User: The target is a bacterial lipoyl-binding domain-containing protein, or possibly one domain of it.

Target sequence: MAINEIIIPKTGLNMDDCSLLGWHVAEGAYVNEGDVIFEMEIEKAVMDIEADYAGWLHQSVEPSEDKPLPIGTVIGLIAETQDEYNSILSK

Starting antibody Fv: VH: EVQLVESGGGLVQPGGSLRLSCAASGFTFSDYYMHWVRQAPGKGLEWVASILTFAGLTYYADSVKGRFTISADTSKNTAYLQMNSLRAEDTAVYYCARDRDIGKAIFDMAYWGQGTLVTVSS VL: DIQMTQSPSSLSASVGDRVTITCRASQSVLKYLAWYQQKPGKAPKLLIYSGSTLQSGVPSRFSGSRSGTDFTLTISSLQPEDFATYYCQQGRNNTGTFGQGTKVEIK

This is the structural model for those sequences.
């Protein structure tokens, strides 16, 4: 599978959801493994989350301070190639 | 060395059309957003349009939606701005620009061309 | 749409002065704000990105800061070459809205 999912990670005990505050990487930009890609808010703490994969980033979910998202929600995709990224957009 | 060179500016009558070009070199053109930013004489900067070149993904300022079309030809390393239904208020120097890095936030425009003047006058 | 209100529209200052320019966003832009310098007849030059990060090659007398929706560009000791117009630009939501600009004149 050349398209990897970006998910809301579990970062603590007893957490069920968080808020996606913002993306640090523009739609369609290239990321390297370890780059900070988004911020999330859990129990009033702000955390930066790093990429687990290299590739072209697609943002699937718009940031919202008012809409909590469950842990494990797929919020974006990282495509290994530009062609794979374009296949995401064509759907 | 990153270079951006705009061309295609000139005098045009209201209601007319003009196509601007931005020839790019010194970087992998297909990896980047390209932007058009304009500046009317004696006025501030106004963002016009952006394109993610490999994807054809485009964004427009409200002031130009429906009249302007940004496009890119990755085989020629060139971005274009097709301007239709031109008005006097479109008179400006038009710059093309590129963000500083592919893996960063959009609109950190580190590289700019010299600009090309568009005059819309009777 | 996110609106950017830049102030002041112009100011006069002497060489060596501390100069402060402010941009206020109509809603949160997080840290997606850039500062540019433009001299007459030239293309803009990127000074600061991500609210406070200095672009390569920019003198350390330039700094940026954020307090909520307010962003500040500071020139700690104005030099003759800093006579220019300064713009902020927000980058959130795929729209690149500029402030109106601040003209800095040396007196």
């Amino acid at each position: 599978m050349a398209i990897n999912e970006i998910i809301i990670p579990k970062t603590g005990l007893n957490m069920d959801d968080c808020s996606l505050l913002g993306w640090h990487v523009a739609e369609g930009a290239y990321v390297n493994e370890g780059d900070v890609i988004f911020e999330m808010e859990i129990e009033k703490a702000v955390m930066d989350i790093e990429a687990d994969y290299a590739g072209w980033l697609h943002q699937s979910v718009e940031p919202s301070e008012d809409k909590p998202l469950p842990i494990g929600t797929v919020i974006g995709l990282i495509a290994e190639t530009q062609d794979e990224y374009n296949s995401i957009l064509s759907k | 060395e990153v270079q951006l060179v705009e061309s295609g500016g000139g005098l045009v009558q209201p209601g007319g059309s003009l196509r601007l070009s931005c020839a790019a070199s010194g970087f992998t053109f297909s990896d980047y957003y390209m932007h058009w930013v304009r500046q009317a004489p004696g006025k501030g900067l106004e963002w016009v349009a952006s394109i993610l070149t490999f994807a054809g993904l485009t964004y427009y300022a409200d002031s130009v939606k429906g009249r302007f079309t940004i496009s890119a030809d990755t085989s020629k390393n060139t971005a274009y701005l097709q301007m239709n239904s031109l008005r006097a208020e479109d008179t400006a120097v038009y710059y093309c620009a590129r963000d500083r890095d592919i893996g960063k936030a959009i609109f950190d425009m580190a590289y700019w061309g010299q600009g090309t003047l568009v005059t819309v006058s009777s | 749409d996110i609106q950017m209100t830049q102030s002041p529209s112009s100011l006069s200052a002497s060489v060596g002065d501390r100069v402060t320019i402010t941009c206020r966003a109509s809603q949160s832009v997080l840290k997606y704000l850039a500062w540019y310098q433009q001299k007459p007849g030239k293309a803009p030059k990127l000074l600061i990105y991500s609210g406070s990060t200095l672009q390569s090659g920019v003198p350390s007398r330039f700094s940026g800061s954020r307090s909520g929706t307010d962003f500040t560009l500071t020139i700690s000791s104005l030099q003759p070459e800093d006579f220019a117009t300064y713009y902020c630009q927000q980058g959130r939501n795929n729209t690149g809205t500029f402030g109106q600009g601040t003209k800095v004149e040396i007196k």

Where does the antibody sit?

Model: It covers the target's strands and loops from L21 to Y30, plus W56 and the helix bearing Q82, Y85 and N86. Antibody residues are marked HC (heavy chain) or LC (light chain) and numbered sequentially along each chain; unmarked residues are the target's. All structures and binding effects here come from computation, not experiment.

User: The first trial is HC S30D with HC Y33K. HC S30 hydrogen-bonds to Q82 through its backbone, and HC Y33 to the backbone of E27. What happens?

Model: Predicted binding is sharply reduced, with no reliable pose. Burying new charges may be costly, but either mutation could be responsible.

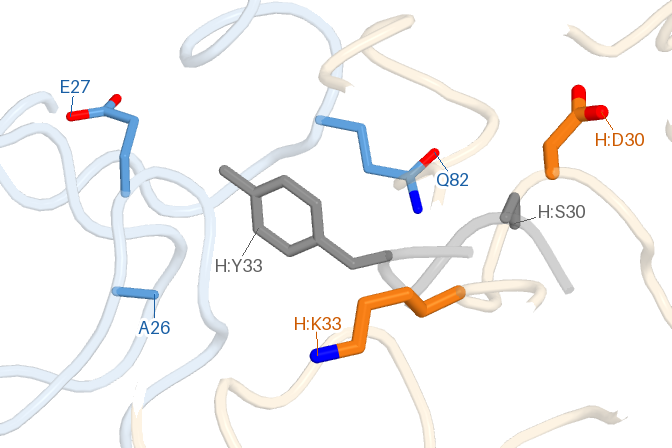
HC Y33K and HC S30D near A26, E27 and Q82, with old side chains gray, new ones orange and target residues blue. Throughout, dashed lines are the polar contacts of just the one model drawn; the description keeps to bonds found in a majority of the models.

User: What about HC F54R with HC I102V? HC F54 packs against W56, Q82, Y85 and N86, its backbone bonding to N86. HC I102 rests on Y30 and bonds with it backbone to backbone.

Model: The pair ranks far worse and cannot be placed confidently. Arginine probably suits that partly aromatic patch poorly, and valine offers Y30 less surface.

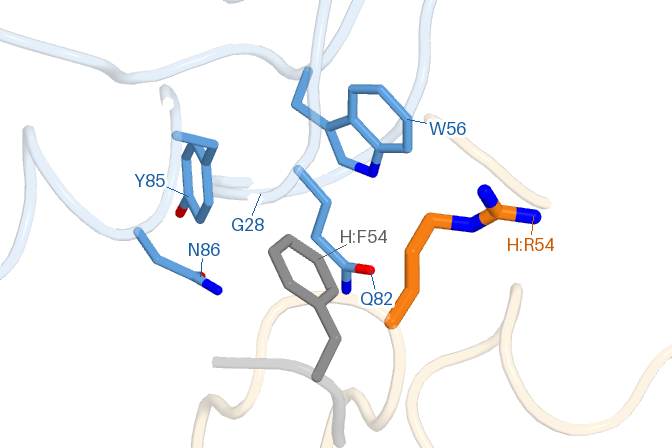
HC F54R with G28, W56, Q82, Y85 and N86.

User: And HC S30D, at the Q82 contact, with HC A55T, where alanine lies against Y85?

Model: It scores far below the start, and its pose is uncertain. A branched threonine may crowd Y85, though the aspartate could equally be at fault.

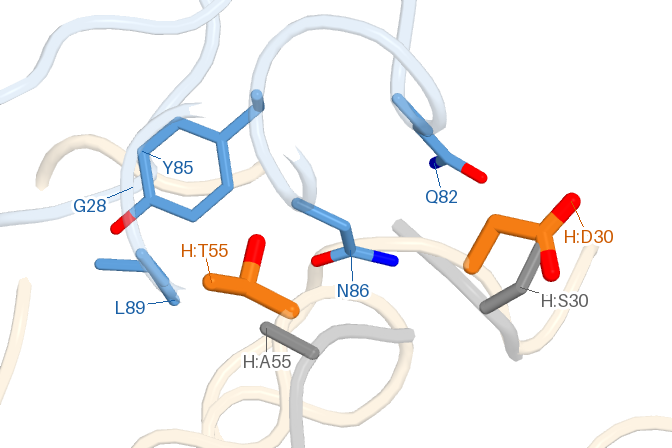
HC A55T and HC S30D, overlaid on the earlier pose, with Q82, Y85 and L89.

User: Suppose HC S30G and HC F54I change the residues touching Q82 and the W56 patch.

Model: The modelled interface deteriorates badly, leaving no dependable pose. Isoleucine is hydrophobic but lacks a flat ring, and glycine may loosen CDR-H1.

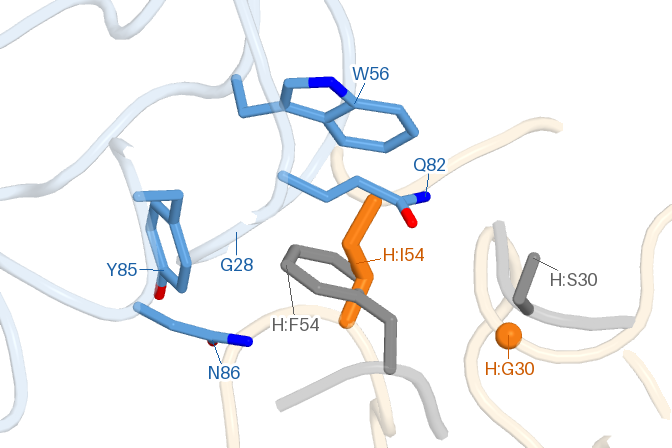
HC F54I and HC S30G, overlaid on the earlier pose, with W56, Q82 and Y85.

User: How does HC F54E fare with HC A105L? Besides the ring on W56 and Y85, this replaces an alanine grazing H24.

Model: Predicted affinity is much lower, and no clear pose emerges. A carboxylate is probably a poor substitute for the ring, while leucine might not fit.

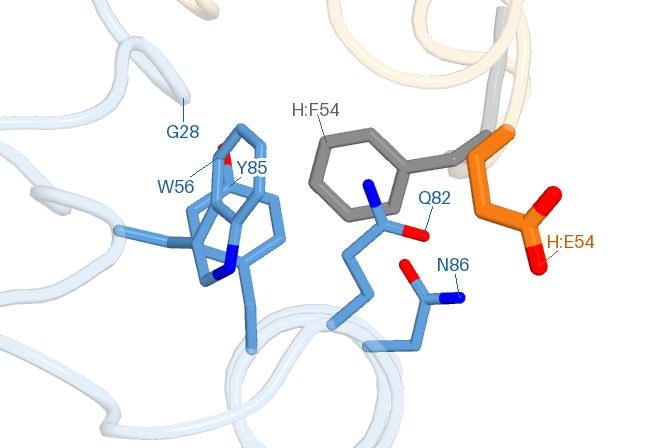
HC F54E, overlaid on the earlier pose, with W56, Y85 and N86.

User: Take HC F54N at that same patch, with HC G103F, where glycine skims V25, A29 and Y30.

Model: This ranks far worse, without a trustworthy pose. Asparagine plausibly gives up hydrophobic packing, and phenylalanine may be too bulky for the glycine's place.

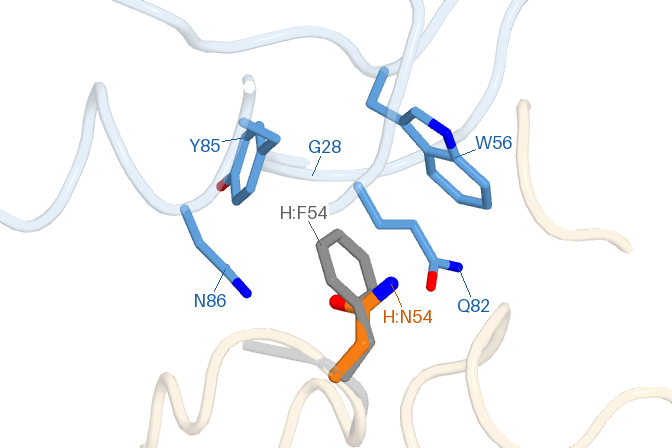
HC F54N, overlaid on the earlier pose, with W56, Y85 and N86.

User: What of LC K31R with LC Y32T? LC K31 brushes H24, while LC Y32 packs on H24 and hydrogen-bonds to the backbone of W23 and H24.

Model: The modelled interface improves, making this the working design. LC R31 packs on H24 and forms a salt bridge with D48, while LC T32 hardly reaches H24. LC L30 gains packing on G22, and LC N94 a hydrogen bond to the E27 backbone. Removing the bulky tyrosine may let the light chain settle differently.

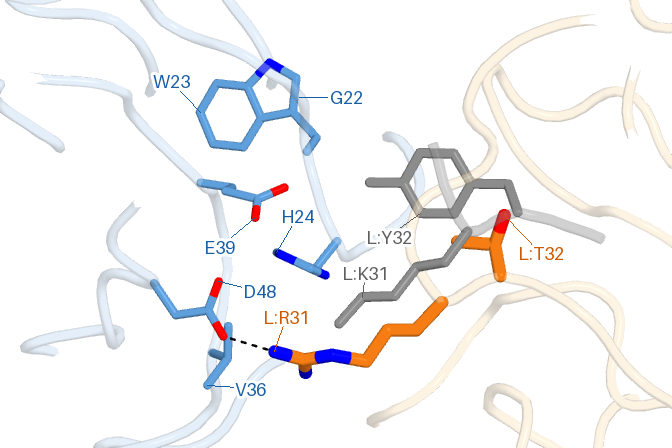
LC K31R and LC Y32T with W23, H24 and D48.

User: Next come HC K104R and LC N93S. The lysine forms a salt bridge with D35, and the asparagine has no lasting target contact.

Model: They score below the working design. HC R104 keeps the bridge, LC S93 remains out of contact, and HC L57 gains packing on E27. LC N94 loses its bond to E27, perhaps because changing its neighbor shifts CDR-L3.

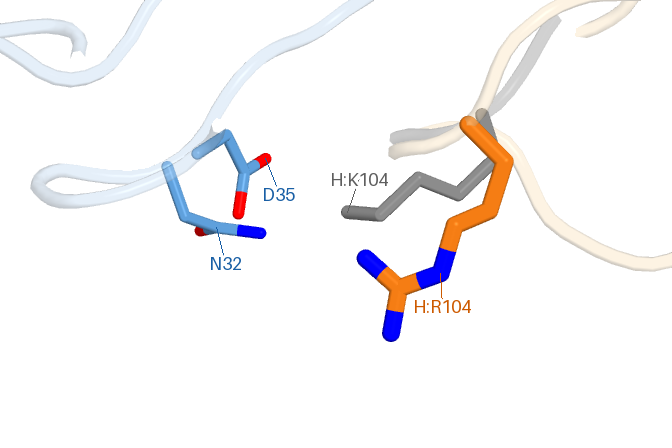
HC K104R with N32 and D35.

User: And HC L57G with HC Y59F? Both old residues lightly touch E27, and the leucine also grazes Y85.

Model: Predicted binding is greatly reduced, and the pose becomes unreliable. Such faint contacts don't explain it; these residues may support CDR-H2's shape.

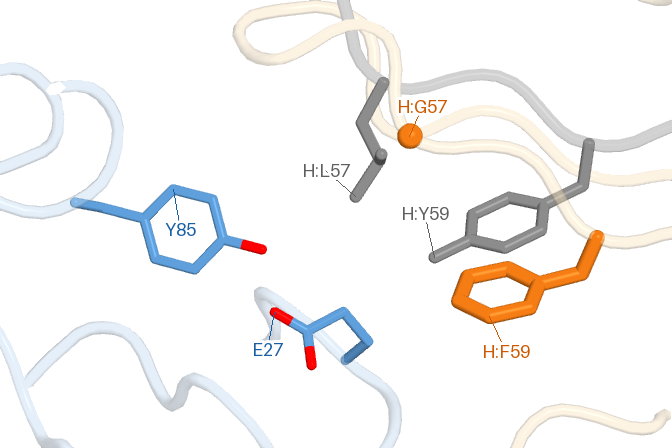
HC Y59F and HC L57G with E27 and Y85.

User: What if HC K104D replaces the partner of D35, and LC L30A the leucine lying on G22?

Model: The variant ranks far worse, with no convincing pose. Aspartate could repel D35, and alanine would cover less of G22.

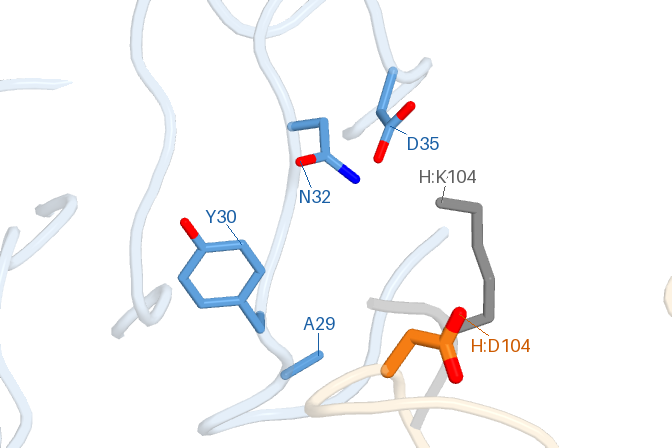
HC K104D, overlaid on the earlier pose, with Y30, N32 and D35.

User: Consider LC R31S with LC R92H. LC R31 contacts H24 and D48, and LC R92 hydrogen-bonds to the backbone of L21.

Model: Predicted affinity is higher, and both mutations join the working design. LC S31 makes no stable contact, and LC H92 just grazes W23. HC K104 trades its D35 salt bridge for packing on V25 and a backbone bond with A26, while LC N94 packs on E27. The gain may come from a closer fit along this loop, and neither salt bridge appears essential.

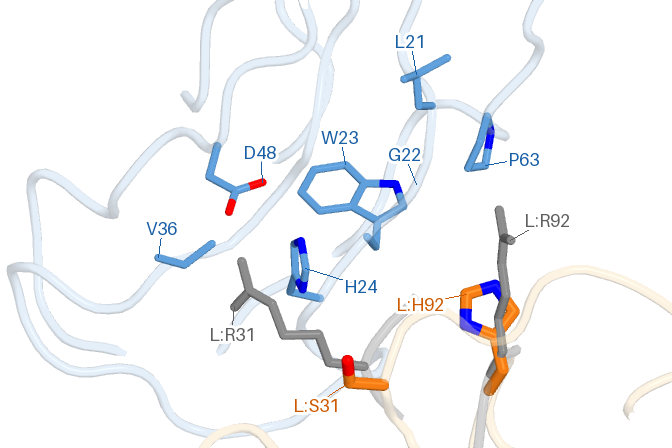
LC R31S and LC R92H with L21, W23, H24 and D48.

User: How about HC S30D with HC Y59L, altering the backbone bond to Q82 and the light touch on E27?

Model: It scores far below the working design. HC D30 barely reaches Q82, and HC L59 loses contact. HC L57 gains packing on E27, but LC N94 loses its own, and HC K104 loses a backbone bond with Y30. Such scattered changes suggest a shifted fit.

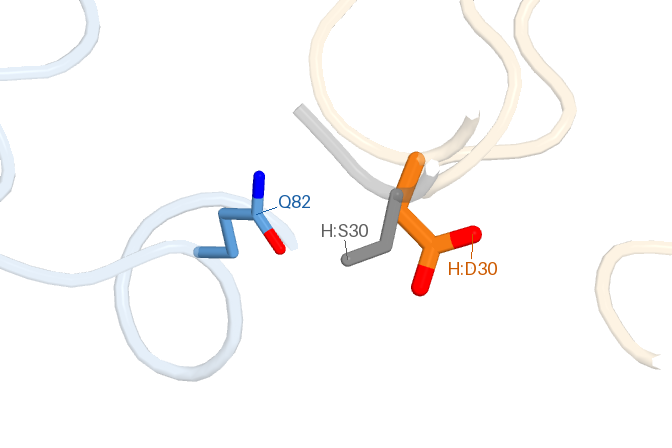
HC S30D beside Q82.

User: Then HC F54L with HC A55L, where the ring meets W56 and the helix, and the alanine meets Y85?

Model: The modelled interface deteriorates severely, with no credible pose. Leucine may fail to match the ring's flat surface at HC 54, or crowd Y85 at HC 55.

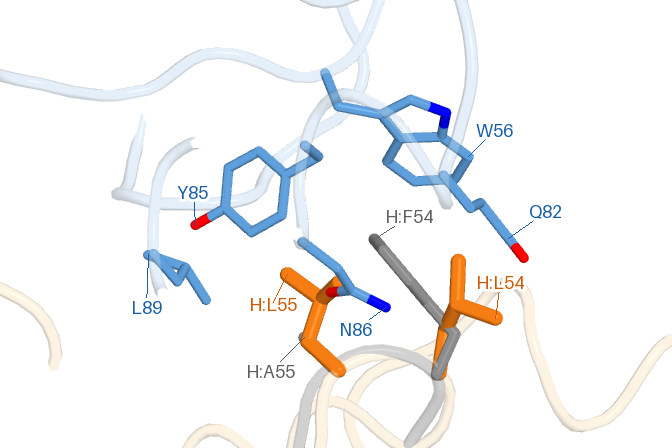
HC F54L and HC A55L, overlaid on the earlier pose, with W56, Y85 and L89.

User: What about HC D31N with LC N94Y? HC D31 hydrogen-bonds to Q82, and LC N94 packs on E27 and bonds to its backbone.

Model: Predicted binding is essentially unchanged, so the working design stays. Both new residues keep those contacts; HC N31 adds W56, and LC Y94 adds A26 and a hydrogen bond to Q59. HC K104 regains the D35 bridge but loses V25 and its Y30 bond, and LC L30 loses packing on H24. Gains and losses may cancel.

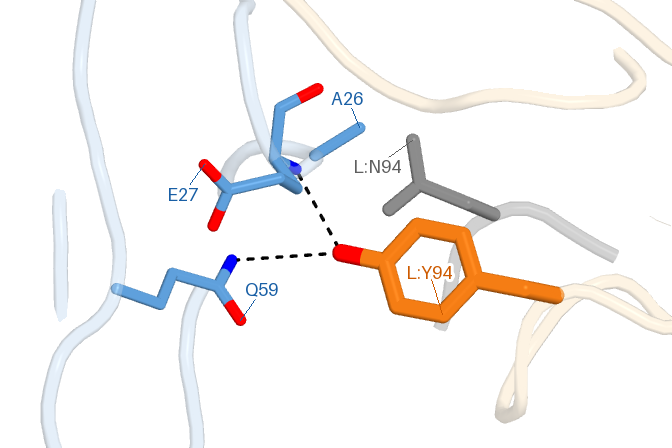
LC N94Y with A26, E27 and Q59.

User: And HC S30M with HC L52K? The serine's backbone bonds to Q82, and the leucine lies over G28.

Model: Predicted affinity is far lower, and no pose is well supported. Glycine leaves a flat surface that probably accommodates a charged lysine poorly, though methionine may contribute.

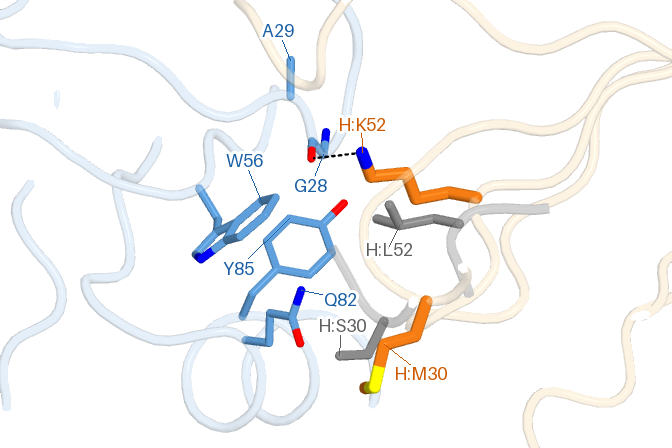
HC L52K and HC S30M with G28, W56 and Q82.

User: How do HC Y33F and HC K104R do? HC Y33 hydrogen-bonds to the E27 backbone. HC K104 packs on V25 and D35 and has backbone bonds with A26 and Y30.

Model: They rank better and become the working design. HC F33 packs on G28, so the hydroxyl seems dispensable. HC R104 keeps the packing and the Y30 bond, and exchanges the A26 bond for one to the V36 backbone. HC I102 loses its backbone bond with Y30. Arginine's reach may help, but it scored below the working design when paired with LC N93S, so its value may depend on context.

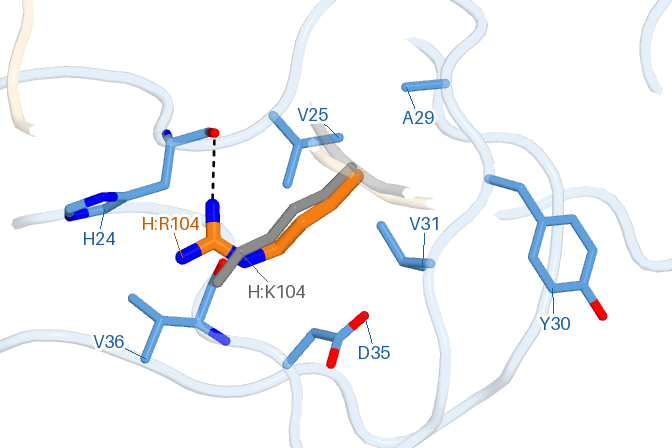
HC K104R with V25, Y30, D35 and V36.

User: Which design is best overall?

Model: That one, which ranks far better than the start and has a confidently predicted interface. It carries HC Y33F, HC K104R, LC K31S, LC Y32T and LC R92H.

Final sequence: VH: EVQLVESGGGLVQPGGSLRLSCAASGFTFSDYFMHWVRQAPGKGLEWVASILTFAGLTYYADSVKGRFTISADTSKNTAYLQMNSLRAEDTAVYYCARDRDIGRAIFDMAYWGQGTLVTVSS VL: DIQMTQSPSSLSASVGDRVTITCRASQSVLSTLAWYQQKPGKAPKLLIYSGSTLQSGVPSRFSGSRSGTDFTLTISSLQPEDFATYYCQQGHNNTGTFGQGTKVEIK

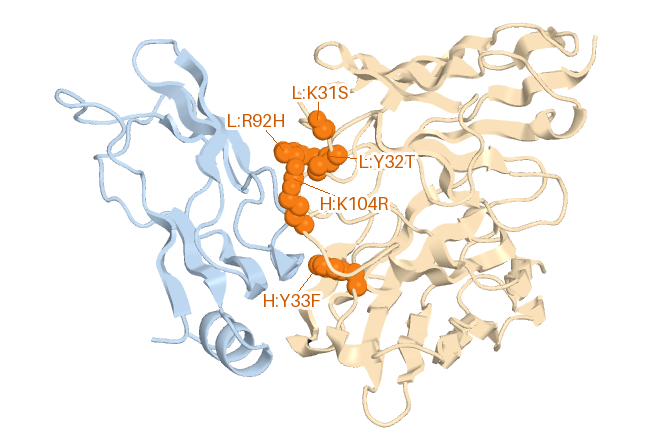
The final complex, with the target pale blue, the antibody pale orange and side chains differing from the start as orange spheres.

User: What does this target want from a binder?

Model: Every trial paired mutations, so individual preferences are inferences. At W56 and the helix, the predictions favor phenylalanine at HC 54, a small alanine at HC 55, and HC S30 with aspartate or asparagine at HC 31 beside Q82.

Along the central loop and strand, they favor hydrophobic HC F33 and HC L52 over G28, HC I106 on A26 and HC I102 on Y30. HC 104 suits a long, positive side chain near V25 and D35. In the light chain, LC L30 covers H24, asparagine or tyrosine at LC 94 bonds to the E27 backbone, and smaller residues are favored at LC 31, 32 and 92.

The predictions argue against replacing HC F54 or HC S30, enlarging HC A55, putting lysine at HC 33 or 52 or an acid at HC 104, and disturbing HC L57 and HC Y59. Overall, they seem to reward close packing and bonds to the target's backbone more than salt bridges.